User: The target is the DUF3301 domain-containing protein from Pseudomonas matsuisoli.

Target sequence: MEHLIFAAIFVVLMGLQYWKWQRDTASGWPKAFSSTLEEHGLTCAEVLAERIDRSPDCMQRVFRANSGKYYLFVWTRMGNFWTYPDVVFREIPESRALAAKI

Starting nanobody, numbered sequentially like the target: QVQLQESGGGTVQPGGSLKLSCSAAPEPYLIIIFMGWFRQAPGQEREFVAGINLDSGRTYYADSVKGRFTISRDNAMNAVYLQMNSVKAEDTAVYYCAARVLDDDNLLRPLQPYWGQGTQVTVSS

This is the structural model for those sequences.
């Protein structure tokens, strides 16, 4: 009984988190970034480098998280290419992150 | 450079099924992170059909194909597939494979788009 109740609550909470992430991703890269880090239990400690394209098709950010690990975040909205904004989030080696810093 | 090669196009009856394939051959320093399918019927704009984020595995579908088409991948082969079920006359178009790639040697380089040559799908009775 109790295990079934906890499992149902977990499924509902996961569903709510997914809908929030979808909404935040569609609203633009600032909310997409914060929501993506929240989903992974991370906060940004330092932004090392970033690129924001003039038309809002793509934003890329290399940063260090509170965990001490380094990541690449990409948010992309393609007007005529993709109709749906999406995120790439992957850990990268420190040497690659520092190379991006200049 | 990325070479995209489509296959599987042809003629199919309404209500039938067809599977399109797209294989990619990127240079070693290029990482394909998005792949998808677009289509263009005569006299119409090219429209998004289905896509997959190869980094996360998330899939996306145009409303017109939800429940009928399924995009899938084979990451070992850098390949994606479009399973087209319950096809309709309005699905008749040239289908293009598309990819977006990351330059692993320059992480802030803008993602680069690549397109296949297209494969014809004709739905006729």
């Amino acid at each position: 009984m109790e295990h079934l109740i906890f499992a149902a609550i977990f499924v509902v909470l996961m569903g709510l988190q997914y809908w929030k992430w979808q909404r935040d991703t569609a609203s633009g890269w600032p909310k997409a970034f914060s929501s993506t880090l929240e989903e992974h239990g991370l906060t940004c400690a330092e932004v090392l480098a970033e690129r924001i394209d003039r038309s809002p098709d793509c934003m890329q950010r290399v940063f260090r998280a509170n965990s001490g690990k380094y990541y690449l975040f990409v948010w992309t909205r393609m007007g005529n290419f993709w109709t749906y904004p999406d995120v790439v989030f992957r850990e990268i080696p420190e040497s690659r992150a520092l190379a991006a810093k200049i | 450079q990325v070479q995209l090669q489509e296959s599987g196009g042809g003629t199919v009856q309404p209500g039938g099924s067809l599977k399109l394939s797209c294989s990619a051959a990127p240079e070693p320093y290029l990482i394909i992170i998005f792949m998808g399918w677009f289509r263009q019927a005569p006299g119409q704009e090219r429209e998004f059909v289905a896509g997959i984020n190869l980094d996360s595995g998330r899939t996306y579908y145009a409303d017109s194909v939800k429940g009928r088409f399924t995009i899938s991948r084979d990451n070992a082969m850098n390949a994606v597939y479009l399973q087209m079920n319950s096809v309709k006359a309005e699905d008749t178009a040239v289908y293009y494979c598309a990819a977006r790639v990351l330059d692993d040697d320059n992480l802030l380089r803008p993602l680069q788009p690549y397109w296949g040559q297209g494969t014809q799908v004709t739905v006729s009775s």

Model: Every structure and binding verdict here comes from prediction, not measurement.

User: The first design is I33N/F34L/L108R. In the binder's CDR1, I33 touches target V88, and F34 touches target T76, W82, D86 and V88. In CDR3, L108 lies against target A49, E50 and Q60. Does this variant bind less well than the start?

Model: Yes, far less well by prediction, so the start remains the working design. No reliable pose emerges. Changing three hydrophobic contacts together may be too disruptive, but the blame can't be divided.

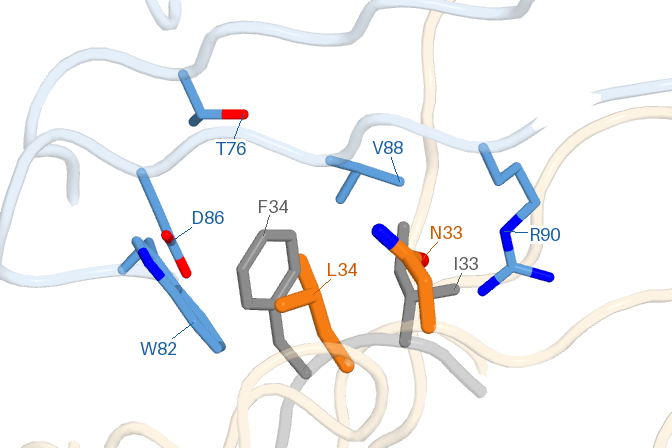
F34L and I33N near target T76, W82, D86 and V88, with old side chains gray, new ones orange and target residues blue. Each close-up shows one of several predicted models, with close polar atoms joined by dashes; some don't hold up in repeat predictions, and the text doesn't count them.

User: Binder I31 in CDR1 grazes target R90, G51 in CDR2 grazes target W82, and L108 meets target A49, E50 and Q60. What verdict would you give I31V/G51R/L108E?

Model: Unfavourable; predicted binding falls sharply, and the binder's placement is uncertain. Arginine may not fit where glycine was, or glutamate may repel target E50.

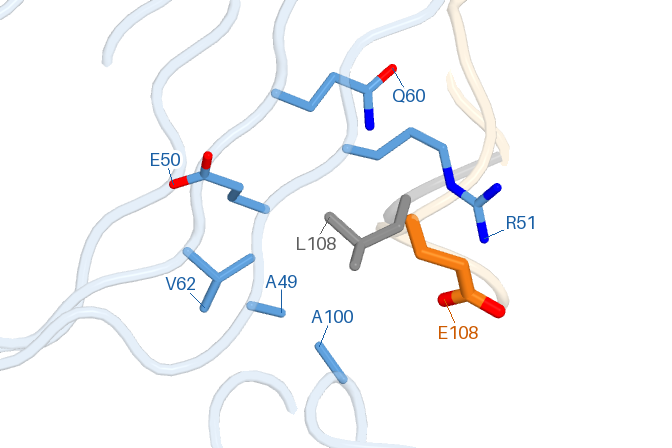
L108E near target A49, E50, R51 and Q60.

User: Binder R109, in CDR3, hydrogen-bonds to target Q60 through its backbone. Should I expect R109A to boost binding?

Model: Yes, a boost is predicted, and this becomes the working design. Alanine keeps the backbone bond, and binder F34 gains contact with target M78. Arginine's long, charged side chain may carry a cost here without contributing a contact.

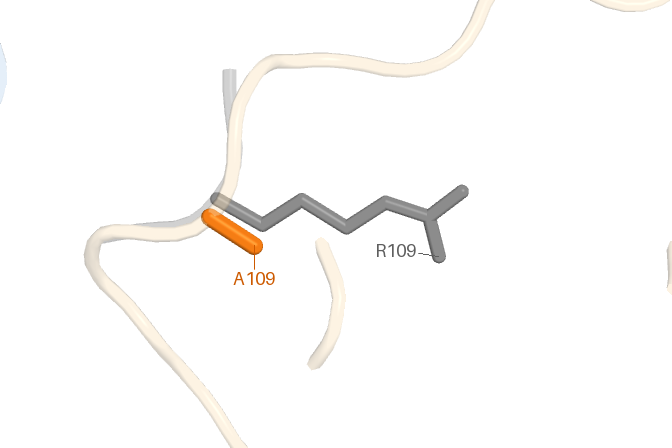
R109A, with no target residue close enough to draw.

User: Next is I32P/F34L/D104E. Binder I32 has no stable contact, while F34 touches target T76, M78, D86 and V88. CDR3's D104 holds target R96, on a helix, by a backbone hydrogen bond and a salt bridge. Does this bind less well than the working design?

Model: No, it is predicted to bind better, and all three mutations carry forward. P32 makes no stable contact, L34 keeps only target M78, and E104 keeps only the backbone bond. Binder L111 gains target V74, while framework F48 loses target W82. These mostly reduced contacts don't explain the gain, and no single mutation can take credit.

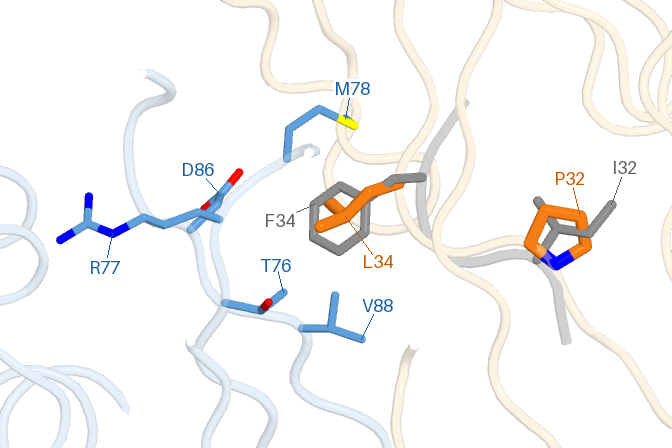
F34L and I32P with target T76, M78, D86 and V88.

User: Binder I33 touches target V88, CDR3's L102 touches target L72, and E104's backbone bonds to target R96. What is your verdict on I33V/L102Y/E104D?

Model: Unfavourable; modelled binding drops steeply. Yet V33 and Y102 keep their partners, Y102 adds a hydrogen bond to target R90, and D104 regains the salt bridge. Binder R58 loses target W21, but the contacts hardly account for so large a drop.

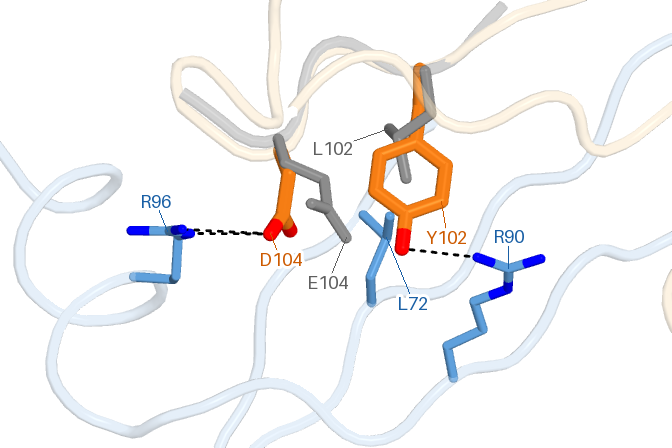
L102Y and E104D with target L72, R90 and R96.

User: Binder I33 rests on target V88 and L34 on target M78. CDR2's D55 touches target V88 and pairs with target R90. Should I expect I33F/L34Y/D55L to boost binding?

Model: No, a large decline is predicted. All three keep their packing, but L55 cannot form the salt bridge. Binder N53 loses its bond to target V87's backbone and L111 loses target V74, although E104 gains salt bridges to target R90 and R96. The lost charge or the added aromatic bulk could be responsible.

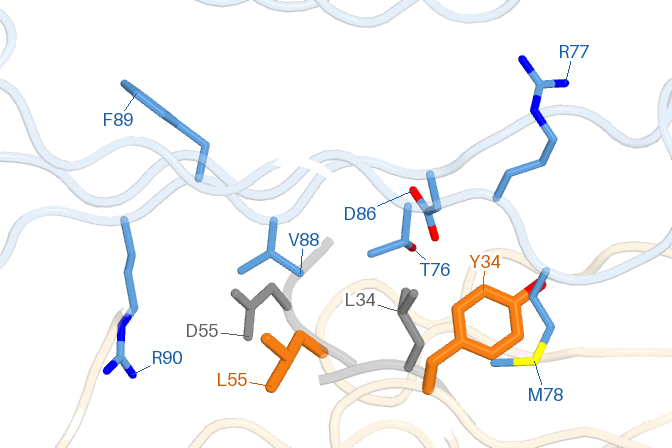
L34Y and D55L with target M78, V88 and R90.

User: Binder Y29, in CDR1, has no lasting target contact. Does Y29H bind less well than the working design?

Model: No, about as well in the prediction. Histidine makes no lasting contact either, which probably explains the indifference. It isn't carried forward.

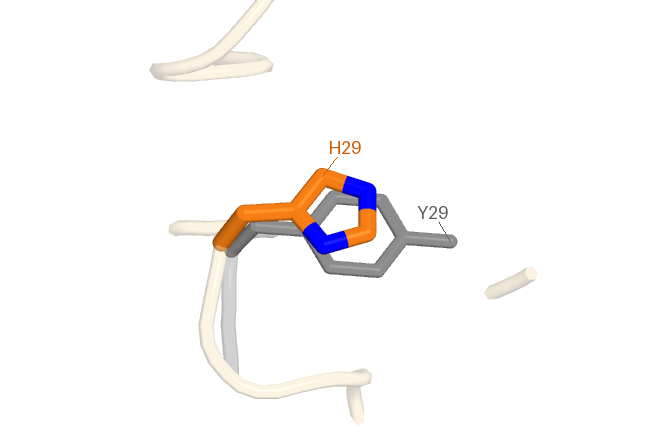
Y29H, with no target residue near enough to show.

User: Binder L54, in CDR2, also lacks a stable contact. How would you judge L54M?

Model: Neutral; computed binding is essentially flat, and the working design stays. M54 finds no partner either. Elsewhere, binder E104 gains a salt bridge to target R90, and D55 slips off target V88.

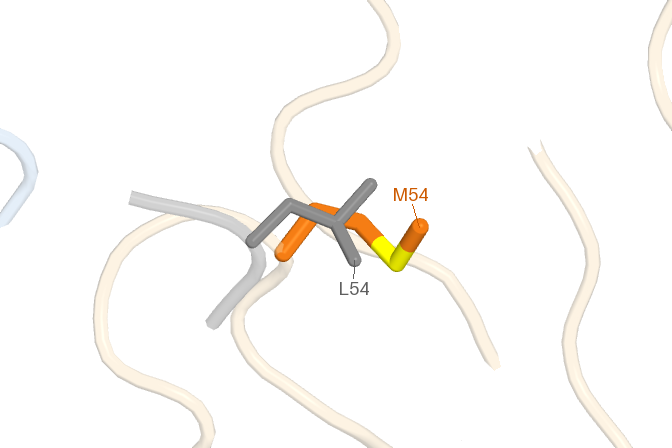
L54M, with no target residue within drawing range.

User: Binder L111, in CDR3, sits against target strand residues C58, Q60 and V74. Should L111Y boost binding?

Model: No, expect a large decline. Tyrosine touches the same three residues, while binder R58 loses target W21. The local contacts don't explain it, though the site may suit leucine better than a larger, more polar ring.

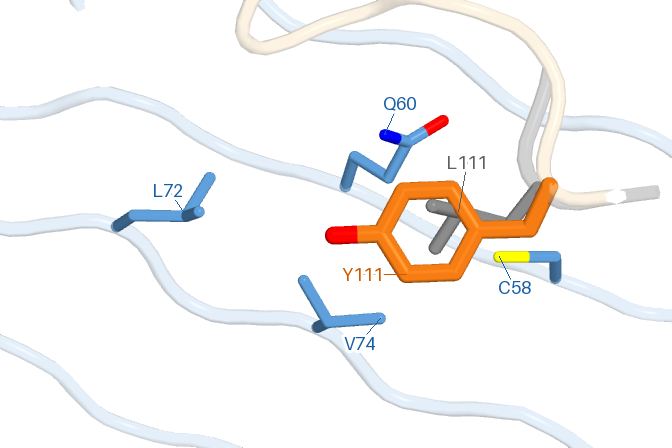
L111Y with target C58, Q60, L72 and V74.

User: Binder L34 touches target M78, and CDR3's P110 touches target R51. CDR2's N53 hydrogen-bonds to target D86 and the backbone of target V87. Does L34Y/N53I/P110E bind less well than the working design?

Model: Yes, predicted binding is far weaker, with no trustworthy pose to inspect. Isoleucine cannot make asparagine's side-chain bonds, tyrosine adds bulk, and losing proline may loosen CDR3. Any of these could contribute.

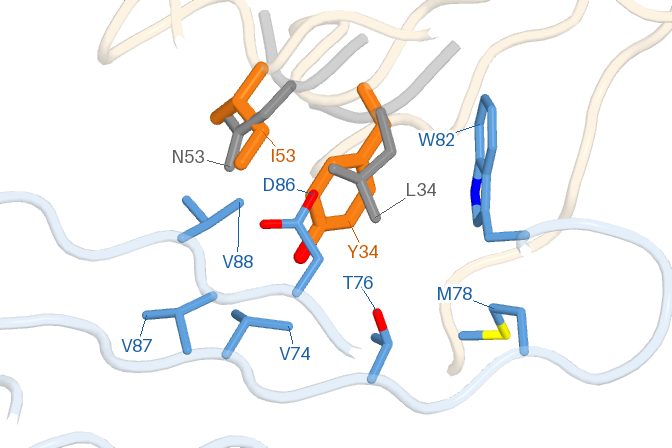
L34Y and N53I with target M78, D86 and V87.

User: Binder A109 bonds to target Q60 through its backbone. What verdict does A109N get?

Model: Unfavourable; predicted binding goes down. The backbone bond survives and binder E104 gains a salt bridge to target R96, but R58 loses target W21. Since alanine beats both arginine and asparagine, a small side chain seems preferable.

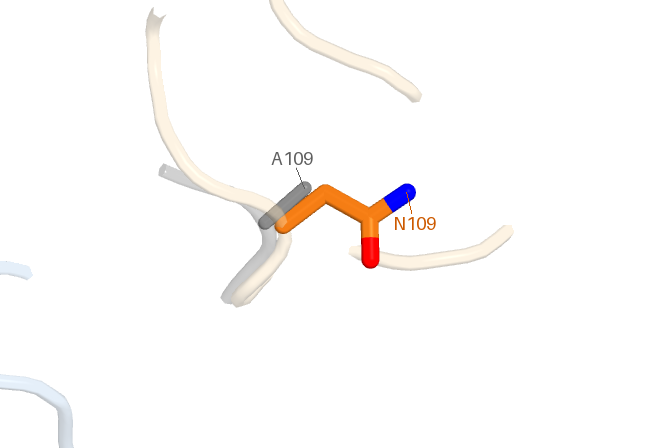
A109N, with no target residue close enough to draw.

User: Binder E104 makes a backbone hydrogen bond to target R96. Should I expect a boost from E104W?

Model: No, expect little change, so E104 stays. Tryptophan keeps the bond and adds packing against target I92, P93 and R96. The backbone bond, shared by aspartate, glutamate and tryptophan, may matter more than the side chain.

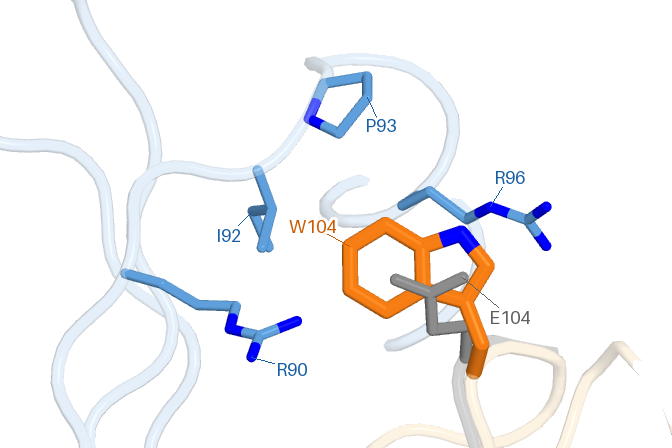
E104W with target I92, P93 and R96.

User: Binder D55 touches target V88 and forms a salt bridge with target R90, while L54 and CDR3's P113 have no stable contacts. Does L54M/D55E/P113D bind less well than the working design?

Model: No, it is predicted to bind better and becomes the working design. E55 keeps both interactions, and M54 and D113 have no steady partners. Binder E104 pairs with target R90, L107 gains target L72, and L111 shifts from target V74 to T76. Glutamate's longer reach may help the loops settle. L54M alone is neutral, but the effects of D55E and P113D can't be separated.

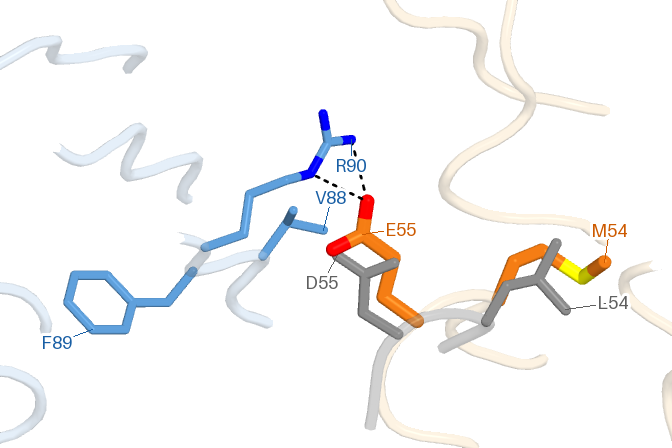
D55E and L54M with target V88, F89 and R90.

User: Binder L34 now lies against target T76 and M78. What is your verdict on L34D?

Model: Unfavourable; modelled binding goes down. Aspartate touches target W82 instead and sits near target D86, while binder R100 loses its bond to target R77's backbone. Like-charge repulsion and lost hydrophobic packing are plausible causes.

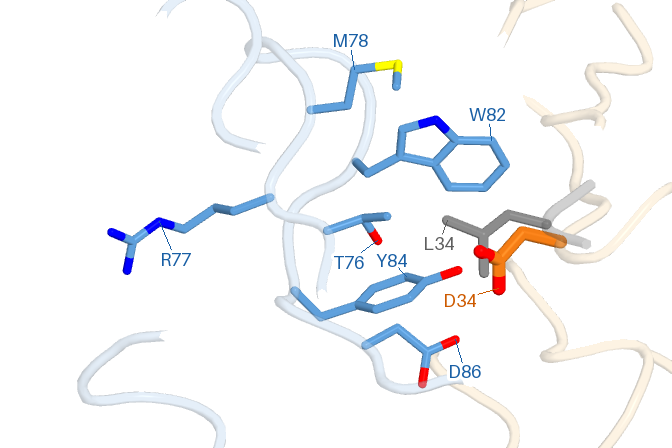
L34D with target T76, M78, W82 and D86.

User: Binder Y60, in CDR2, leans on and hydrogen-bonds to target D86. L102 brushes target Q60, L72 and R90, and A109's backbone bonds to target Q60. Should Y60T/L102F/A109F boost binding?

Model: No, a steep decline is expected. T60 loses target D86 and only grazes target T83. F102 meets target L72 as binder L107 loses it, and F109 keeps the backbone bond. The missing tyrosine bond is one suspect, though either phenylalanine could also hurt.

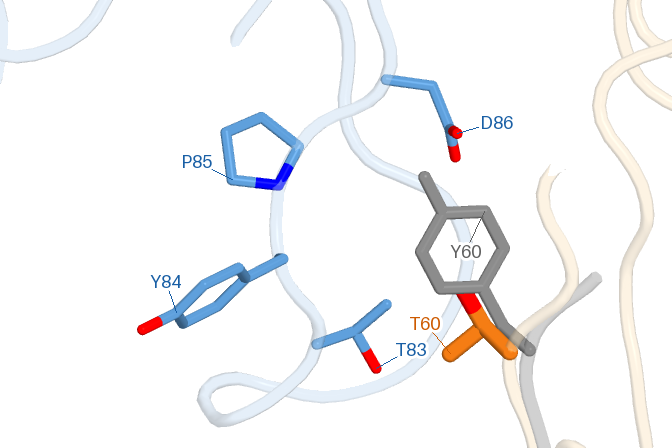
Y60T with target T83, Y84, P85 and D86.

User: Binder L108 covers target strand residues A49, E50, R51, Q60 and V62. Does L108F bind less well than the working design?

Model: Yes, less well by prediction. Phenylalanine reaches target A100 but gives up target R51 and Q60, and binder L107 loses target L72. A flat ring apparently fits this patch less snugly than branched leucine.

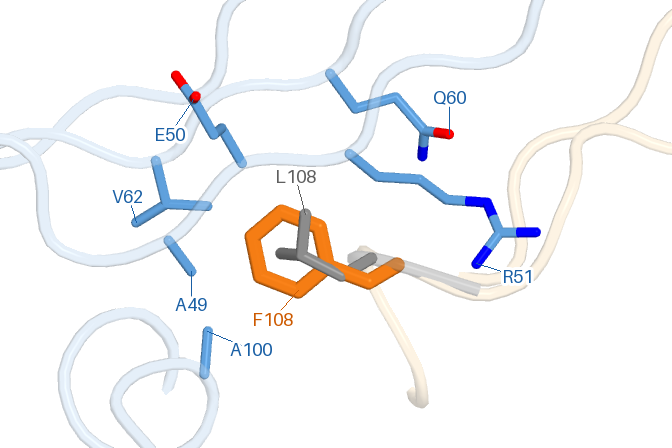
L108F with target A49, R51, Q60, V62 and A100.

User: Binder N53 hydrogen-bonds to target D86 and target V87's backbone. How would you judge N53W?

Model: Unfavourable; computed binding falls. Tryptophan lies against target T76, D86 and V88 but makes neither bond. Binder L34 loses target T76 and E55 loses target V88, suggesting that the ring also displaces its neighbours.

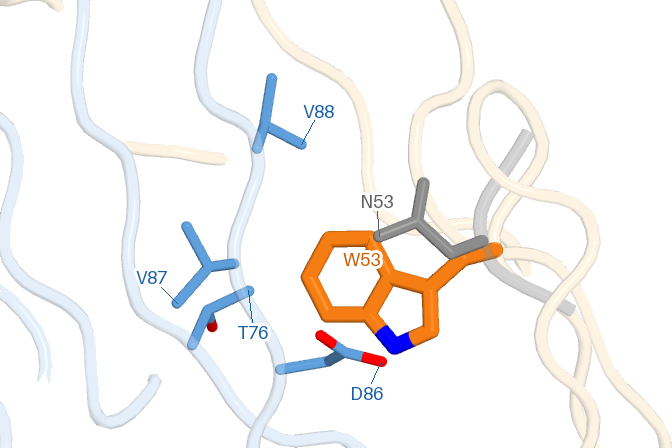
N53W with target T76, D86, V87 and V88.

User: Binder L102 brushes target Q60, L72 and R90, L108 covers the patch around target A49 and V62, and P110 rests on target R51. Should I expect L102G/L108W/P110D to boost binding?

Model: No, a large decline is predicted. G102 has no stable contact, and W108 adds target A100 and a backbone bond to target R51. D110 pairs with that arginine but sits near negatively charged target D53. Binder L107 loses target Q60 and V62, and E104 loses its bridge to target R90. The new contacts may come at the expense of CDR3's overall fit.

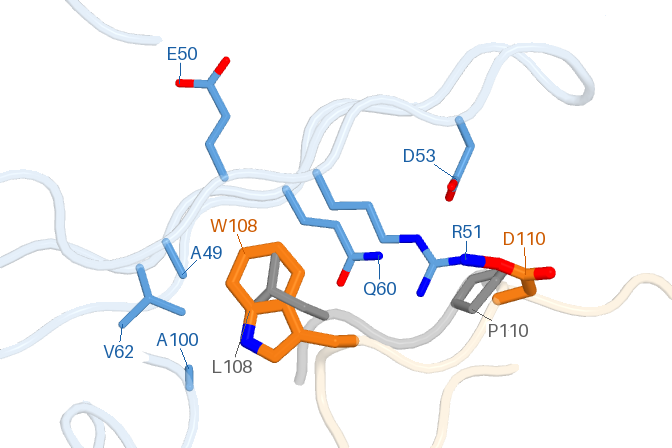
L108W and P110D with target R51, D53, Q60 and A100.

User: Which design is best overall?

Model: The one carrying I32P/F34L/L54M/D55E/D104E/R109A/P113D. It is predicted to bind far better than the start, with moderate confidence in the modelled interface.

Its sequence: QVQLQESGGGTVQPGGSLKLSCSAAPEPYLIPILMGWFRQAPGQEREFVAGINMESGRTYYADSVKGRFTISRDNAMNAVYLQMNSVKAEDTAVYYCAARVLDEDNLLAPLQDYWGQGTQVTVSS

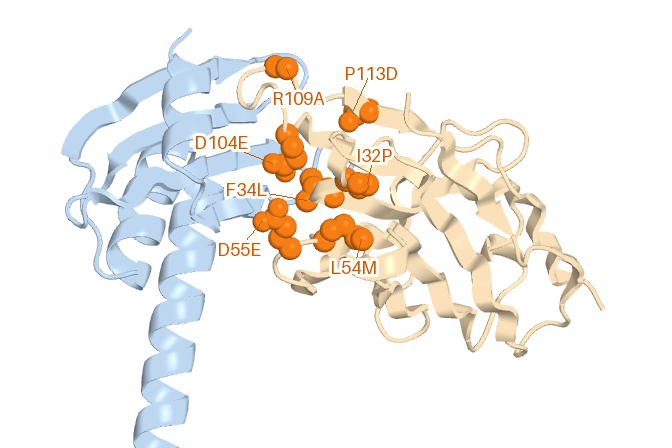
The final complex, with the target pale blue, the binder pale orange and side chains that differ from the start as orange spheres.

User: What does this target want from a binder?

Model: The predictions favour polar partners for the target strand from D86 to R90. Binder N53 and Y60 hydrogen-bond to target D86, R58 pairs with it and touches target W21, and an acidic residue at binder position 55 meets target R90. Nearby, aliphatic I33 covers target V88, and L34 covers target T76 and M78.

In CDR3, they favour leucines at 108 and 111 around target Q60, and a small alanine at 109. The best design also keeps P110 against target R51, the backbone bonds from 107 and 109 to target Q60, and the one from 104 to target R96. Binder positions 29, 54 and 104 tolerate the single mutations tried.

The predictions argue against aromatics at binder positions 53, 108 and 111, negative charge at 34, and larger side chains at 109. Extra contacts alone are no guarantee of better predicted binding.